# Fitting an antibody to the acidic helices of a STAS/SEC14 domain-containing protein

A surface that mixes glutamates with hydrophobic side chains poses a chemical problem: a binder must cover the greasy patches without stranding carboxylates away from water. Here that surface belongs to a STAS/SEC14 domain-containing protein from Gammaproteobacteria, and the binder is an antibody Fv. Every structure and binding effect below is a computer prediction, not a measurement.

Target sequence, possibly a single domain: MPTVQIKAQLSFDELQNVVKQFNSSDLERFALFVYQIHAQRKAPSLPRRESELVMKINQKLPSEIQVAYDNLIAKRQTETLNSKECQELLDFTEKVEQFEAKRIEAMTELGGLRQISLTQLMNDLGIKSPAYV

Starting Fv: VH: DVQLQESGPSLVKPSQTLSLTCSVTGDVKKITRYSWIRKFPGNRLEYMGYVLYTGGVGYNPSLKSRISITRDTSKNQYYLDLNSVTTEDTATYYCANLYRGYWGQGTLVTVSA VL: DIVLTQSPATLSVTPGNSVSLSCRASQSVLAFLHWYQQKSHESPRLLIKAADSRFSGIPSRFSGSGSGTDFTLSINSVETEDFGMYFCQQLYTRLTTFGGGTKLEIK

Folding the sequences together gives this model.
């Protein structure tokens, strides 16, 4: 379908009505675009990709997952885990390791974009190495 | 799914270093801990150690003076180096993720003069 | 080191019968114990996680039980594809150990 350029002024309400008419695919694309702009305004000195990576690096485990994990670790230390809890602890340990791996992957990519080592990047961002179990 | 594949020499001379590579393909982002296990003639399994995606390691104390497990995350490859081998190191070597039960096919390494 | 003692070393069974394999730990491992099957020329296959949790894709004739120091793998109505080696593994300590194995063979 051909497109033409139209110069027009839209109120915020008019823009909202246009966005409501988007199909699911276009709405999803638009949401990501808005989120990118928002992130760039909070860190205007960072390129778009670097802003996305910094956001990924700063994500934390959901607090309910962290609380559940800490409870299972406490029970292991007192040797009161039952079989189901042992299975849950193995599953949670893997999920925590997966979360840290995603952070390291994002840090590695950001280090590549900034042409610095992972160690230097972690120092620049004030990130300590995770504890190993 | 994830596939693990061991590669390296099948014959190593005594006193040399045994070097093996574990190559990982498929949905690799789910796997964060890689272990090396060997099976001796007579079917005895020995856990050798692990490396985490983040770089942490743990080694079997019986091997600690001779073993090094490293990684290259850009290649999704994990490495075993065992120094100063003897004929007692003849075994089938496996790389594995023990959380999910993924094992490589194993590679037989013979240490012989 | 935690020693895992598997018994019997060899178990002969007629297909269709049921069997139990034993794994005993030298100290408590809570329920941090896995069971593996290994057939000739194959890699080990995870059967049971955490003493009693059947791994994905494992037939229901396999079941595990126990905690602490005494563990059992049960196979109801053994099939011809079940013959091979069975190993237990403790994951209680940071560096895990394996049992010596039980060979399941046709009677």
């Amino acid at each position: 379908m051909p497109t033409v350029q139209i110069k027009a002024q839209l109120s915020f309400d008019e823009l909202q009505n246009v966005v409501k008419q988007f199909n699911s695919s276009d709405l999803e694309r638009f949401a990501l675009f808005v989120y990118q702009i928002h992130a760039q305004r909070k860190a205007p000195s960072l390129p778009r990709r670097e802003s996305e990576l910094v956001m990924k690096i700063n994500q934390k485990l959901p607090s309910e997952i962290q609380v559940a994990y800490d409870n299972l670790i406490a029970k292991r230390q007192t040797e009161t885990l039952n079989s189901k809890e042992c299975q849950e602890l193995l599953d949670f340990t893997e999920k925590v390791e997966q979360f840290e791996a995603k952070r390291i992957e994002a840090m590695t990519e950001l280090g590549g974009l900034r042409q610095i080592s992972l160690t230097q990047l972690m120092n620049d961002l004030g990130i300590k190495s995770p504890a190993y179990v | 799914d994830v596939q693990l594949q061991e590669s390296g020499p099948s014959l190593v001379k005594p006193s040399q270093t045994l070097s093996l590579t574990c190559s990982v393909t498929g949905d690799v982002k789910k796997i964060t801990r890689y272990s090396w296990i060997r099976k001796f003639p007579g079917n005895r399994l020995e856990y050798m150690g692990y490396v985490l995606y983040t770089g942490g390691v743990g080694y079997n104390p019986s091997l600690k003076s001779r073993i090094s497990i490293t990684r290259d995350t850009s290649k999704n490859q994990y490495y075993l180096d065992l120094n100063s081998v003897t004929t007692e190191d003849t075994a089938t070597y496996y790389c594995a993720n023990l959380y999910r039960g993924y094992w490589g096919q194993g590679t037989l390494v013979t240490v012989s003069a | 080191d935690i020693v895992l003692t598997q018994s019997p070393a060899t178990l002969s069974v007629t297909p269709g019968n049921s069997v139990s394999l034993s794994c005993r730990a030298s100290q408590s491992v809570l329920a941090f114990l896995h069971w593996y099957q290994q057939k000739s020329h194959e890699s080990p296959r995870l059967l049971i996680k955490a003493a009693d949790s059947r791994f994905s894709g494992i037939p229901s004739r396999f079941s595990g039980s126990g905690s602490g120091t005494d563990f059992t793998l049960s196979i109801n109505s053994v099939e011809t594809e079940d013959f091979g080696m069975y190993f237990c593994q403790q994951l209680y300590t940071r560096l895990t150990t394996f049992g010596g194995g039980t060979k399941l063979e046709i009677k």

The prefixes H: and L: mark the antibody's heavy and light chains, and unprefixed residues belong to the target. Numbering is sequential along each chain. Each trial modifies the running best, initially the starting Fv, and is compared with it.

## Trial 1: H:L52->Q + H:G58->N

In CDR-H2, H:L52 rests against Y132, while H:G58 has no stable contact. The pair ranks worse. H:Q52 only grazes E97 and Y132, H:N58 finds no partner, and H:Y99 loses its packing and hydrogen bond with E97. Those uncompensated losses may explain the decline.

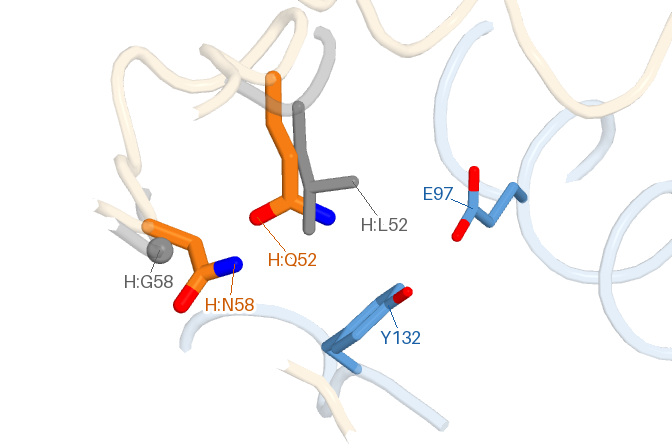
H:L52->Q + H:G58->N near E97 and Y132, with old side chains gray, new ones orange and target residues blue. Throughout, dashed lines are the polar contacts of just the one model drawn; a bond that most other predictions lack is treated as absent in the text.

## Trial 2: H:V57->A + H:G58->N

Neither CDR-H2 residue makes lasting contact with the target. Changing both is predicted to be harmful. The replacements also stay clear of it, yet the H:K29 salt bridge to E105 and the L:K49 contact with Q87 disappear. Any effect is probably indirect, perhaps through loop shape.

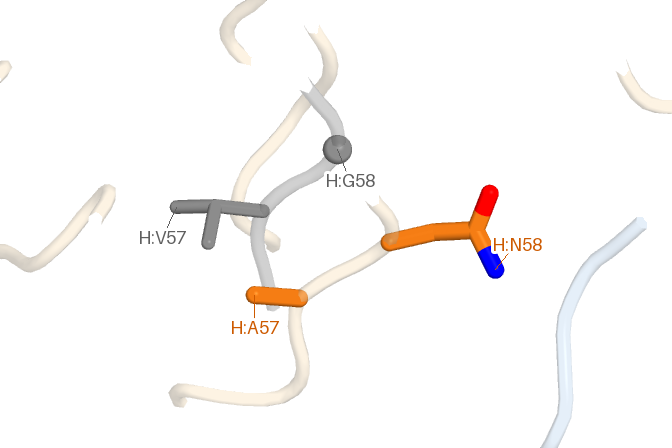
H:V57->A + H:G58->N, with no target residue close enough to draw.

## Trial 3: H:K29->H + H:Y99->R + H:R100->A + L:K49->N

H:K29 pairs with E105, and framework residue L:K49 touches Q87. In CDR-H3, H:Y99 lies against E94 and E97, hydrogen-bonding to the latter, while H:R100 forms a salt bridge with E94.

The variant ranks about the same and is not kept. H:R99 makes a salt bridge to E97, but the other replacements hardly reach the target. A gain may be offsetting losses, or the surrendered contacts may matter little.

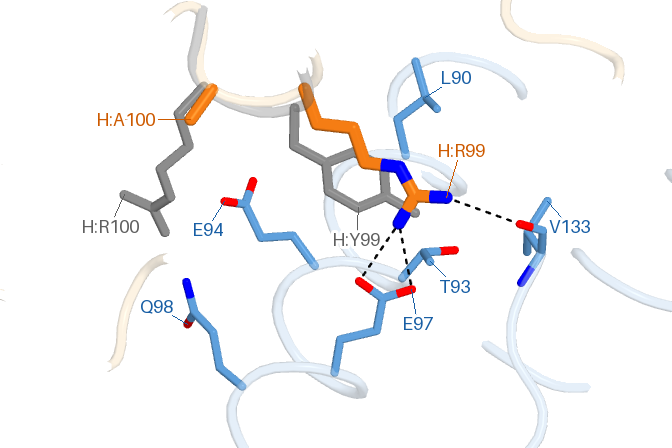
H:Y99->R + H:R100->A beside T93, E94 and E97.

## Trial 4: H:T32->V + H:T54->N + L:D52->I + L:Y92->E

H:T32 hydrogen-bonds to E97 and touches Q98, and H:T54 sits against I104. L:D52 hydrogen-bonds to S83, while L:Y92 meets R76 through packing and a backbone hydrogen bond.

This combination ranks far worse, with no reliable binding pose. Valine resembles threonine in shape but lacks the hydroxyl that can engage E97. That is a plausible cost, though any of the four substitutions could contribute.

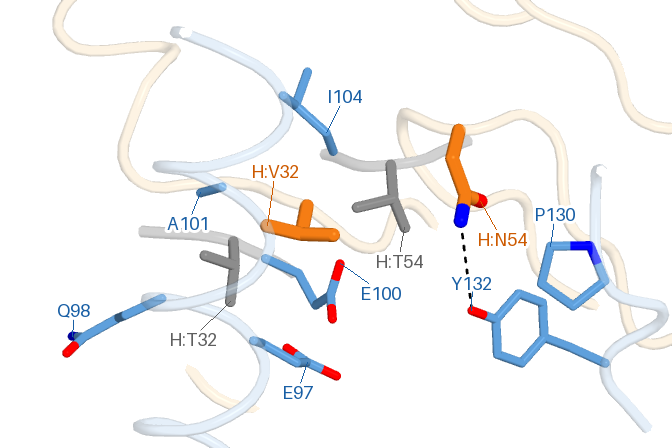
H:T32->V + H:T54->N near E97, Q98 and I104.

## Trial 5: H:Y53->R + H:R100->P + L:L30->F + L:R94->Y

H:Y53 covers A101 and I104, and H:R100 pairs with E94. L:L30 lies against E79 and L81, and L:R94 against V133.

The set is predicted to be very harmful, leaving the antibody's placement uncertain. Since alanine at H:100 was tolerated in trial 3, losing that charge seems an insufficient explanation. Proline may distort CDR-H3, or the new aromatic rings may crowd the interface.

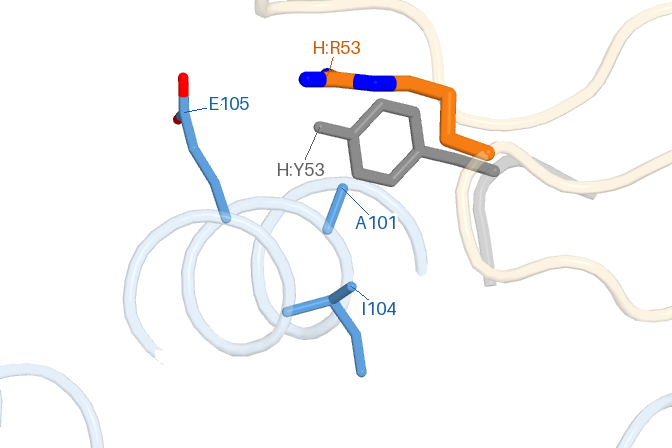
H:Y53->R laid onto the earlier design's pose, near A101, I104 and E105.

## Trial 6: H:T54->S + L:Y92->F

H:T54 contacts I104, and L:Y92 packs against R76 with a backbone hydrogen bond. The substitutions are predicted to be harmless but bring no advance, so the running best stands.

H:S54 touches E100 and I104, and L:F92 preserves both interactions with R76. H:Y53 gains contact with E105 as H:K29 loses its salt bridge there. The threonine methyl and tyrosine hydroxyl appear dispensable.

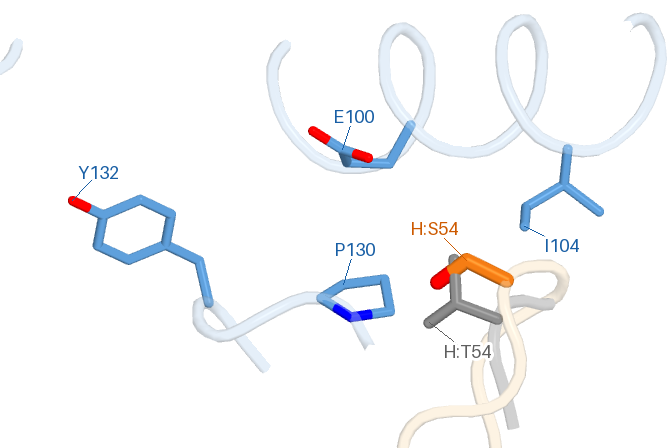
H:T54->S among E100, I104, P130 and Y132.

## Trial 7: H:T54->F + L:A31->T + L:S53->Y + L:R94->T

H:T54 adjoins I104, L:A31 fits against S83 and C86, and L:R94 reaches V133. L:S53 has no regular partner.

The result ranks far worse, and no trustworthy pose emerges. Small side chains at H:54 and L:31 lie directly against target helices, so added bulk may prevent close approach. Neither position is tested alone.

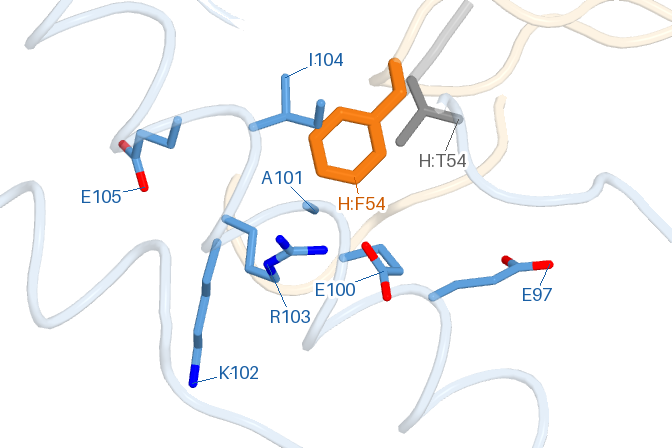
H:T54->F laid onto the earlier design's pose, near E100, A101 and I104.

## Trial 8: L:L30->E + L:D52->T

L:L30 in CDR-L1 touches E79 and L81, and L:D52 in CDR-L2 hydrogen-bonds to S83. Replacing them is predicted to do great harm, and the complex cannot be modelled confidently. Glutamate at L:30 would bring negative charge beside E79 and a hydrophobic leucine. Repulsion is a reasonable suspect, although the L:52 change could contribute.

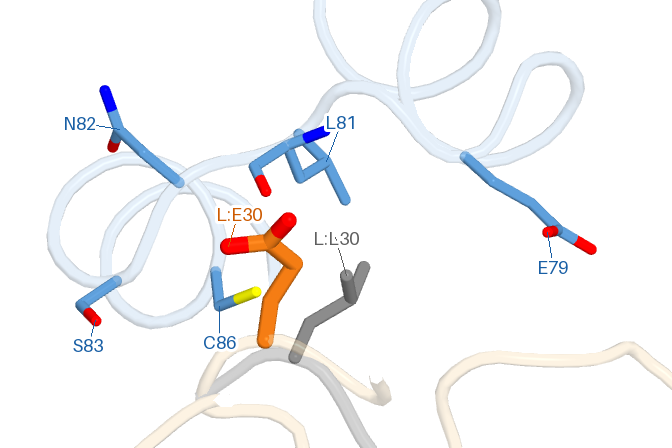
L:L30->E near E79, L81 and C86.

## Trial 9: H:R33->K + L:F32->T

H:R33 forms a salt bridge with E97, while L:F32 covers the hydrophobic patch of L81, C86 and L90. The pair ranks far worse, without a dependable pose. Lysine keeps the positive charge, albeit with different geometry, but threonine cannot cover the area of a phenyl ring. Lost hydrophobic packing seems the likelier cause.

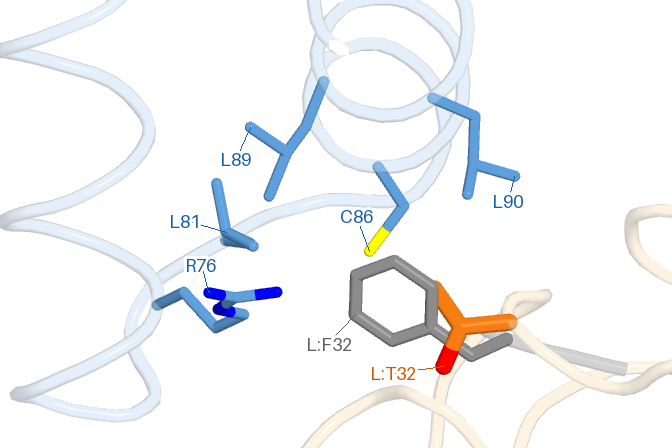
L:F32->T facing R76, L81, C86, L89 and L90.

## Trial 10: H:R33->D + H:R100->N + L:F32->V + L:S53->N

H:R33 and H:R100 pair with E97 and E94, respectively. L:F32 occupies the patch around C86, and L:S53 makes no steady contact.

The predicted harm is large, and the binding arrangement is unresolved. Valine is hydrophobic but probably too short to replace the ring. Meanwhile, removing both arginines and adding aspartate makes the surface facing the glutamates more negative. The effects cannot be separated.

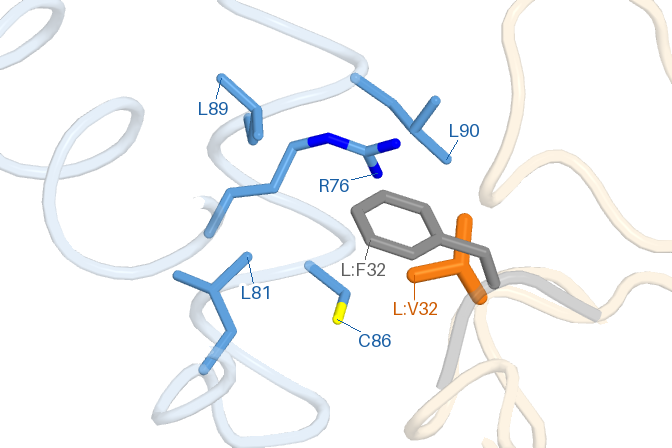
L:F32->V laid onto the earlier design's pose, facing L81, C86, L89 and L90.

## Trial 11: H:Y50->P + H:G58->N

Neither of these CDR-H2 residues consistently touches the target. The variant ranks better and becomes the running best.

Both replacements remain without stable partners, while H:K29 loses its salt bridge to E105 and H:L52 leaves Y132. The contacts do not explain the gain. H:N58 also appeared in two poorer variants, so proline may be reshaping the loop, alone or together with the asparagine.

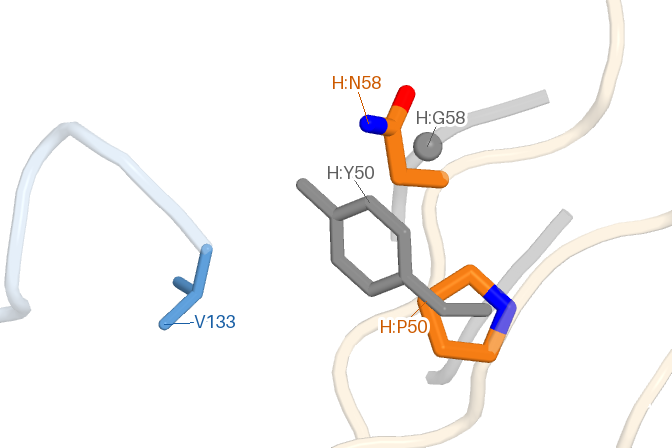
H:Y50->P + H:G58->N, with V133 nearby.

## Trial 12: H:Y99->W + L:D52->L

The starting contacts here are H:Y99 with E94 and E97, and L:D52 with S83. Against the new running best, the pair ranks worse.

The pose shifts. H:W99 spreads across L90, T93, E94 and E97 and hydrogen-bonds to E94, while L:L52 has no steady partner. H:T32 gains E100 and I104, but H:K30 and H:T32 let go of Q98, and H:R33 loses its salt bridge to E97. A broad, neutral ring may compensate poorly for lost charge pairing at this acidic spot.

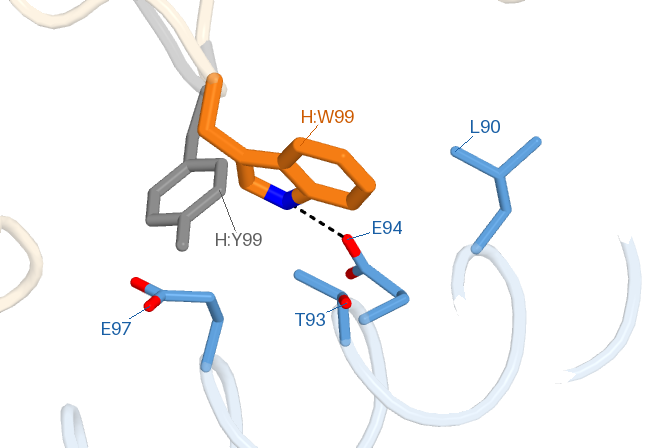
H:Y99->W near L90, T93, E94 and E97, with the old binder laid onto the new pose.

## Trial 13: H:L52->Q + H:Y53->R + L:L30->S + L:R94->S

In the running best, H:L52 has no stable contact. H:Y53 lies along E97, E100, A101 and I104 and hydrogen-bonds to Y132. L:L30 touches E79 and L81, while L:R94 only brushes Y132.

The set is predicted to be helpful, and all four substitutions are carried forward. In a shifted pose, H:Q52 hydrogen-bonds to the P130 backbone and engages Y132 through packing and a backbone hydrogen bond. H:R53 lies against I104 and forms a salt bridge with E105, suiting arginine's long stem and charged tip. H:T32 moves toward A101 and I104, and both new serines make only marginal contact.

The heavy-chain interactions plausibly drive the gain. H:Q52 and H:R53 each appeared in a poorer variant earlier, so their value may depend on accompanying substitutions, perhaps including H:P50.

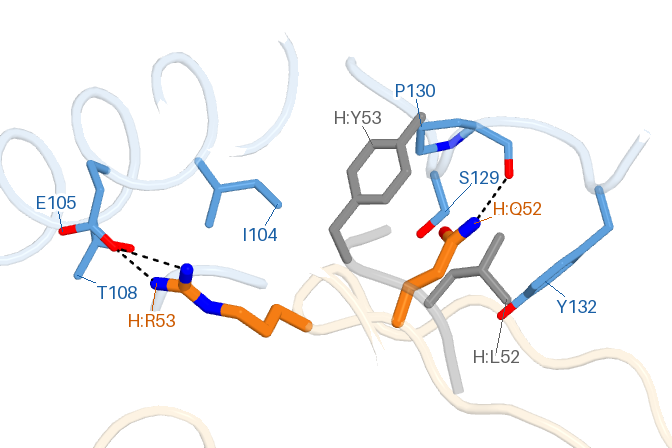
H:L52->Q + H:Y53->R near I104, E105, P130 and Y132, with the old binder laid onto the new pose.

## Trial 14: H:Y99->R + L:D52->K

H:Y99 now packs against and hydrogen-bonds to E94, while L:D52 has no lasting contact. This pair ranks better and joins the running best.

H:R99 forms salt bridges with both E94 and E97, although H:R33 gives up its own to E97. H:T32 regains E97, and L:F32 reaches R76. Unlike tryptophan, arginine can offset the glutamates' charge, and unlike in trial 3, H:R100 remains beside it. L:K52 finds no partner but might help through longer-range attraction.

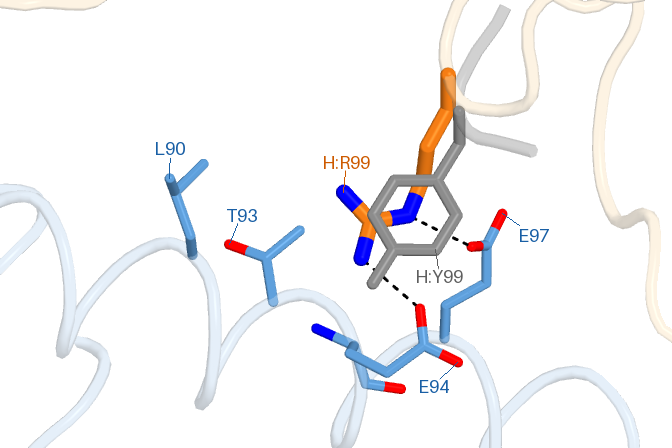
H:Y99->R beside L90, T93, E94 and E97.

## Trial 15: L:L91->F + L:Y92->N

In CDR-L3, L:L91 makes no consistent contact. L:Y92 packs against R76 and E79 and hydrogen-bonds to the R76 backbone. The substitutions are predicted to be helpful, and both are kept.

L:F91 reaches L90, while L:N92 retains packing and a backbone hydrogen bond with R76. The likely benefit is wider coverage of the hydrophobic patch, though the pair is not tested separately.

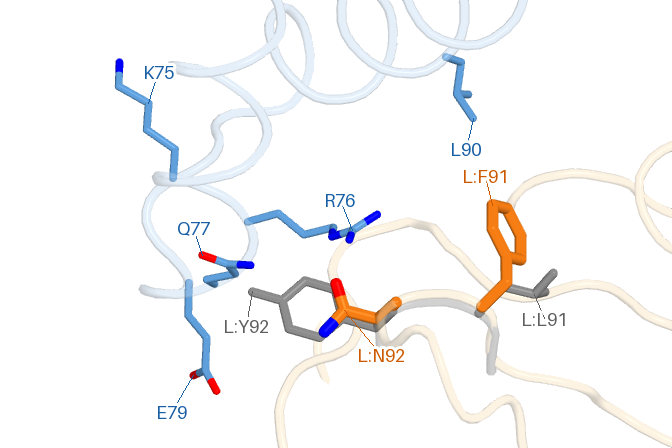
L:L91->F + L:Y92->N near R76, E79 and L90.

## The resulting design

The overall best combines trials 11, 13, 14 and 15. It ranks far better than the start, and its interface is predicted with confidence.

Final Fv: VH: DVQLQESGPSLVKPSQTLSLTCSVTGDVKKITRYSWIRKFPGNRLEYMGPVQRTGGVNYNPSLKSRISITRDTSKNQYYLDLNSVTTEDTATYYCANLRRGYWGQGTLVTVSA VL: DIVLTQSPATLSVTPGNSVSLSCRASQSVSAFLHWYQQKSHESPRLLIKAAKSRFSGIPSRFSGSGSGTDFTLSINSVETEDFGMYFCQQFNTSLTTFGGGTKLEIK

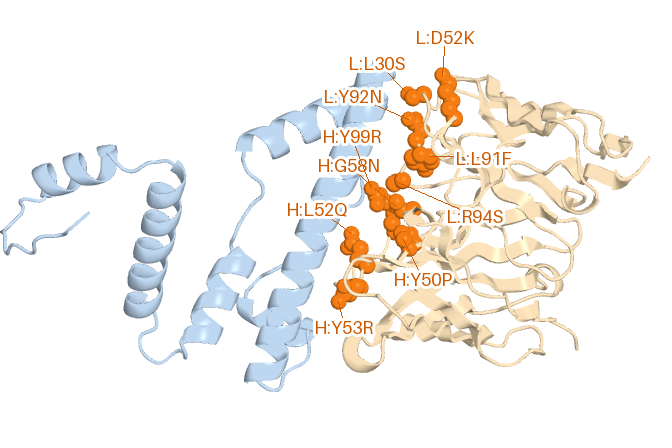
The final complex, with the target pale blue, the binder pale orange and side chains that differ from the start as orange spheres.

## What this target wants from a binder

The predictions favor positive charge facing the glutamates: H:R99 and H:R100 at E94 and E97, and H:R53 at E105. H:T32 adds a hydrogen bond to E97 while packing along the helix. Individual salt bridges appear negotiable, since those of H:K29 and H:R33 disappear as the design improves.

On the hydrophobic patch, the models favor aromatic rings, with L:F32 covering L81, C86, L89 and L90, and L:F91 joining it at L90. Nearby, L:92 maintains contact with R76 as tyrosine, phenylalanine or asparagine.

The target's terminal loop appears to suit hydrogen-bonding partners and a closely fitting CDR-H2. H:Q52 engages P130 and Y132, H:T54 bonds to S129, and the H:G56 backbone bonds to S129 and Y132. H:P50 and H:N58 end up against Y132.

The predictions argue against shrinking L:F32, placing acids at L:30 or H:33, enlarging H:T54 or L:A31, removing the H:T32 hydroxyl, and putting proline at H:100 or tryptophan at H:99. Each warning comes from combined substitutions, so it identifies a suspect rather than a proven cause.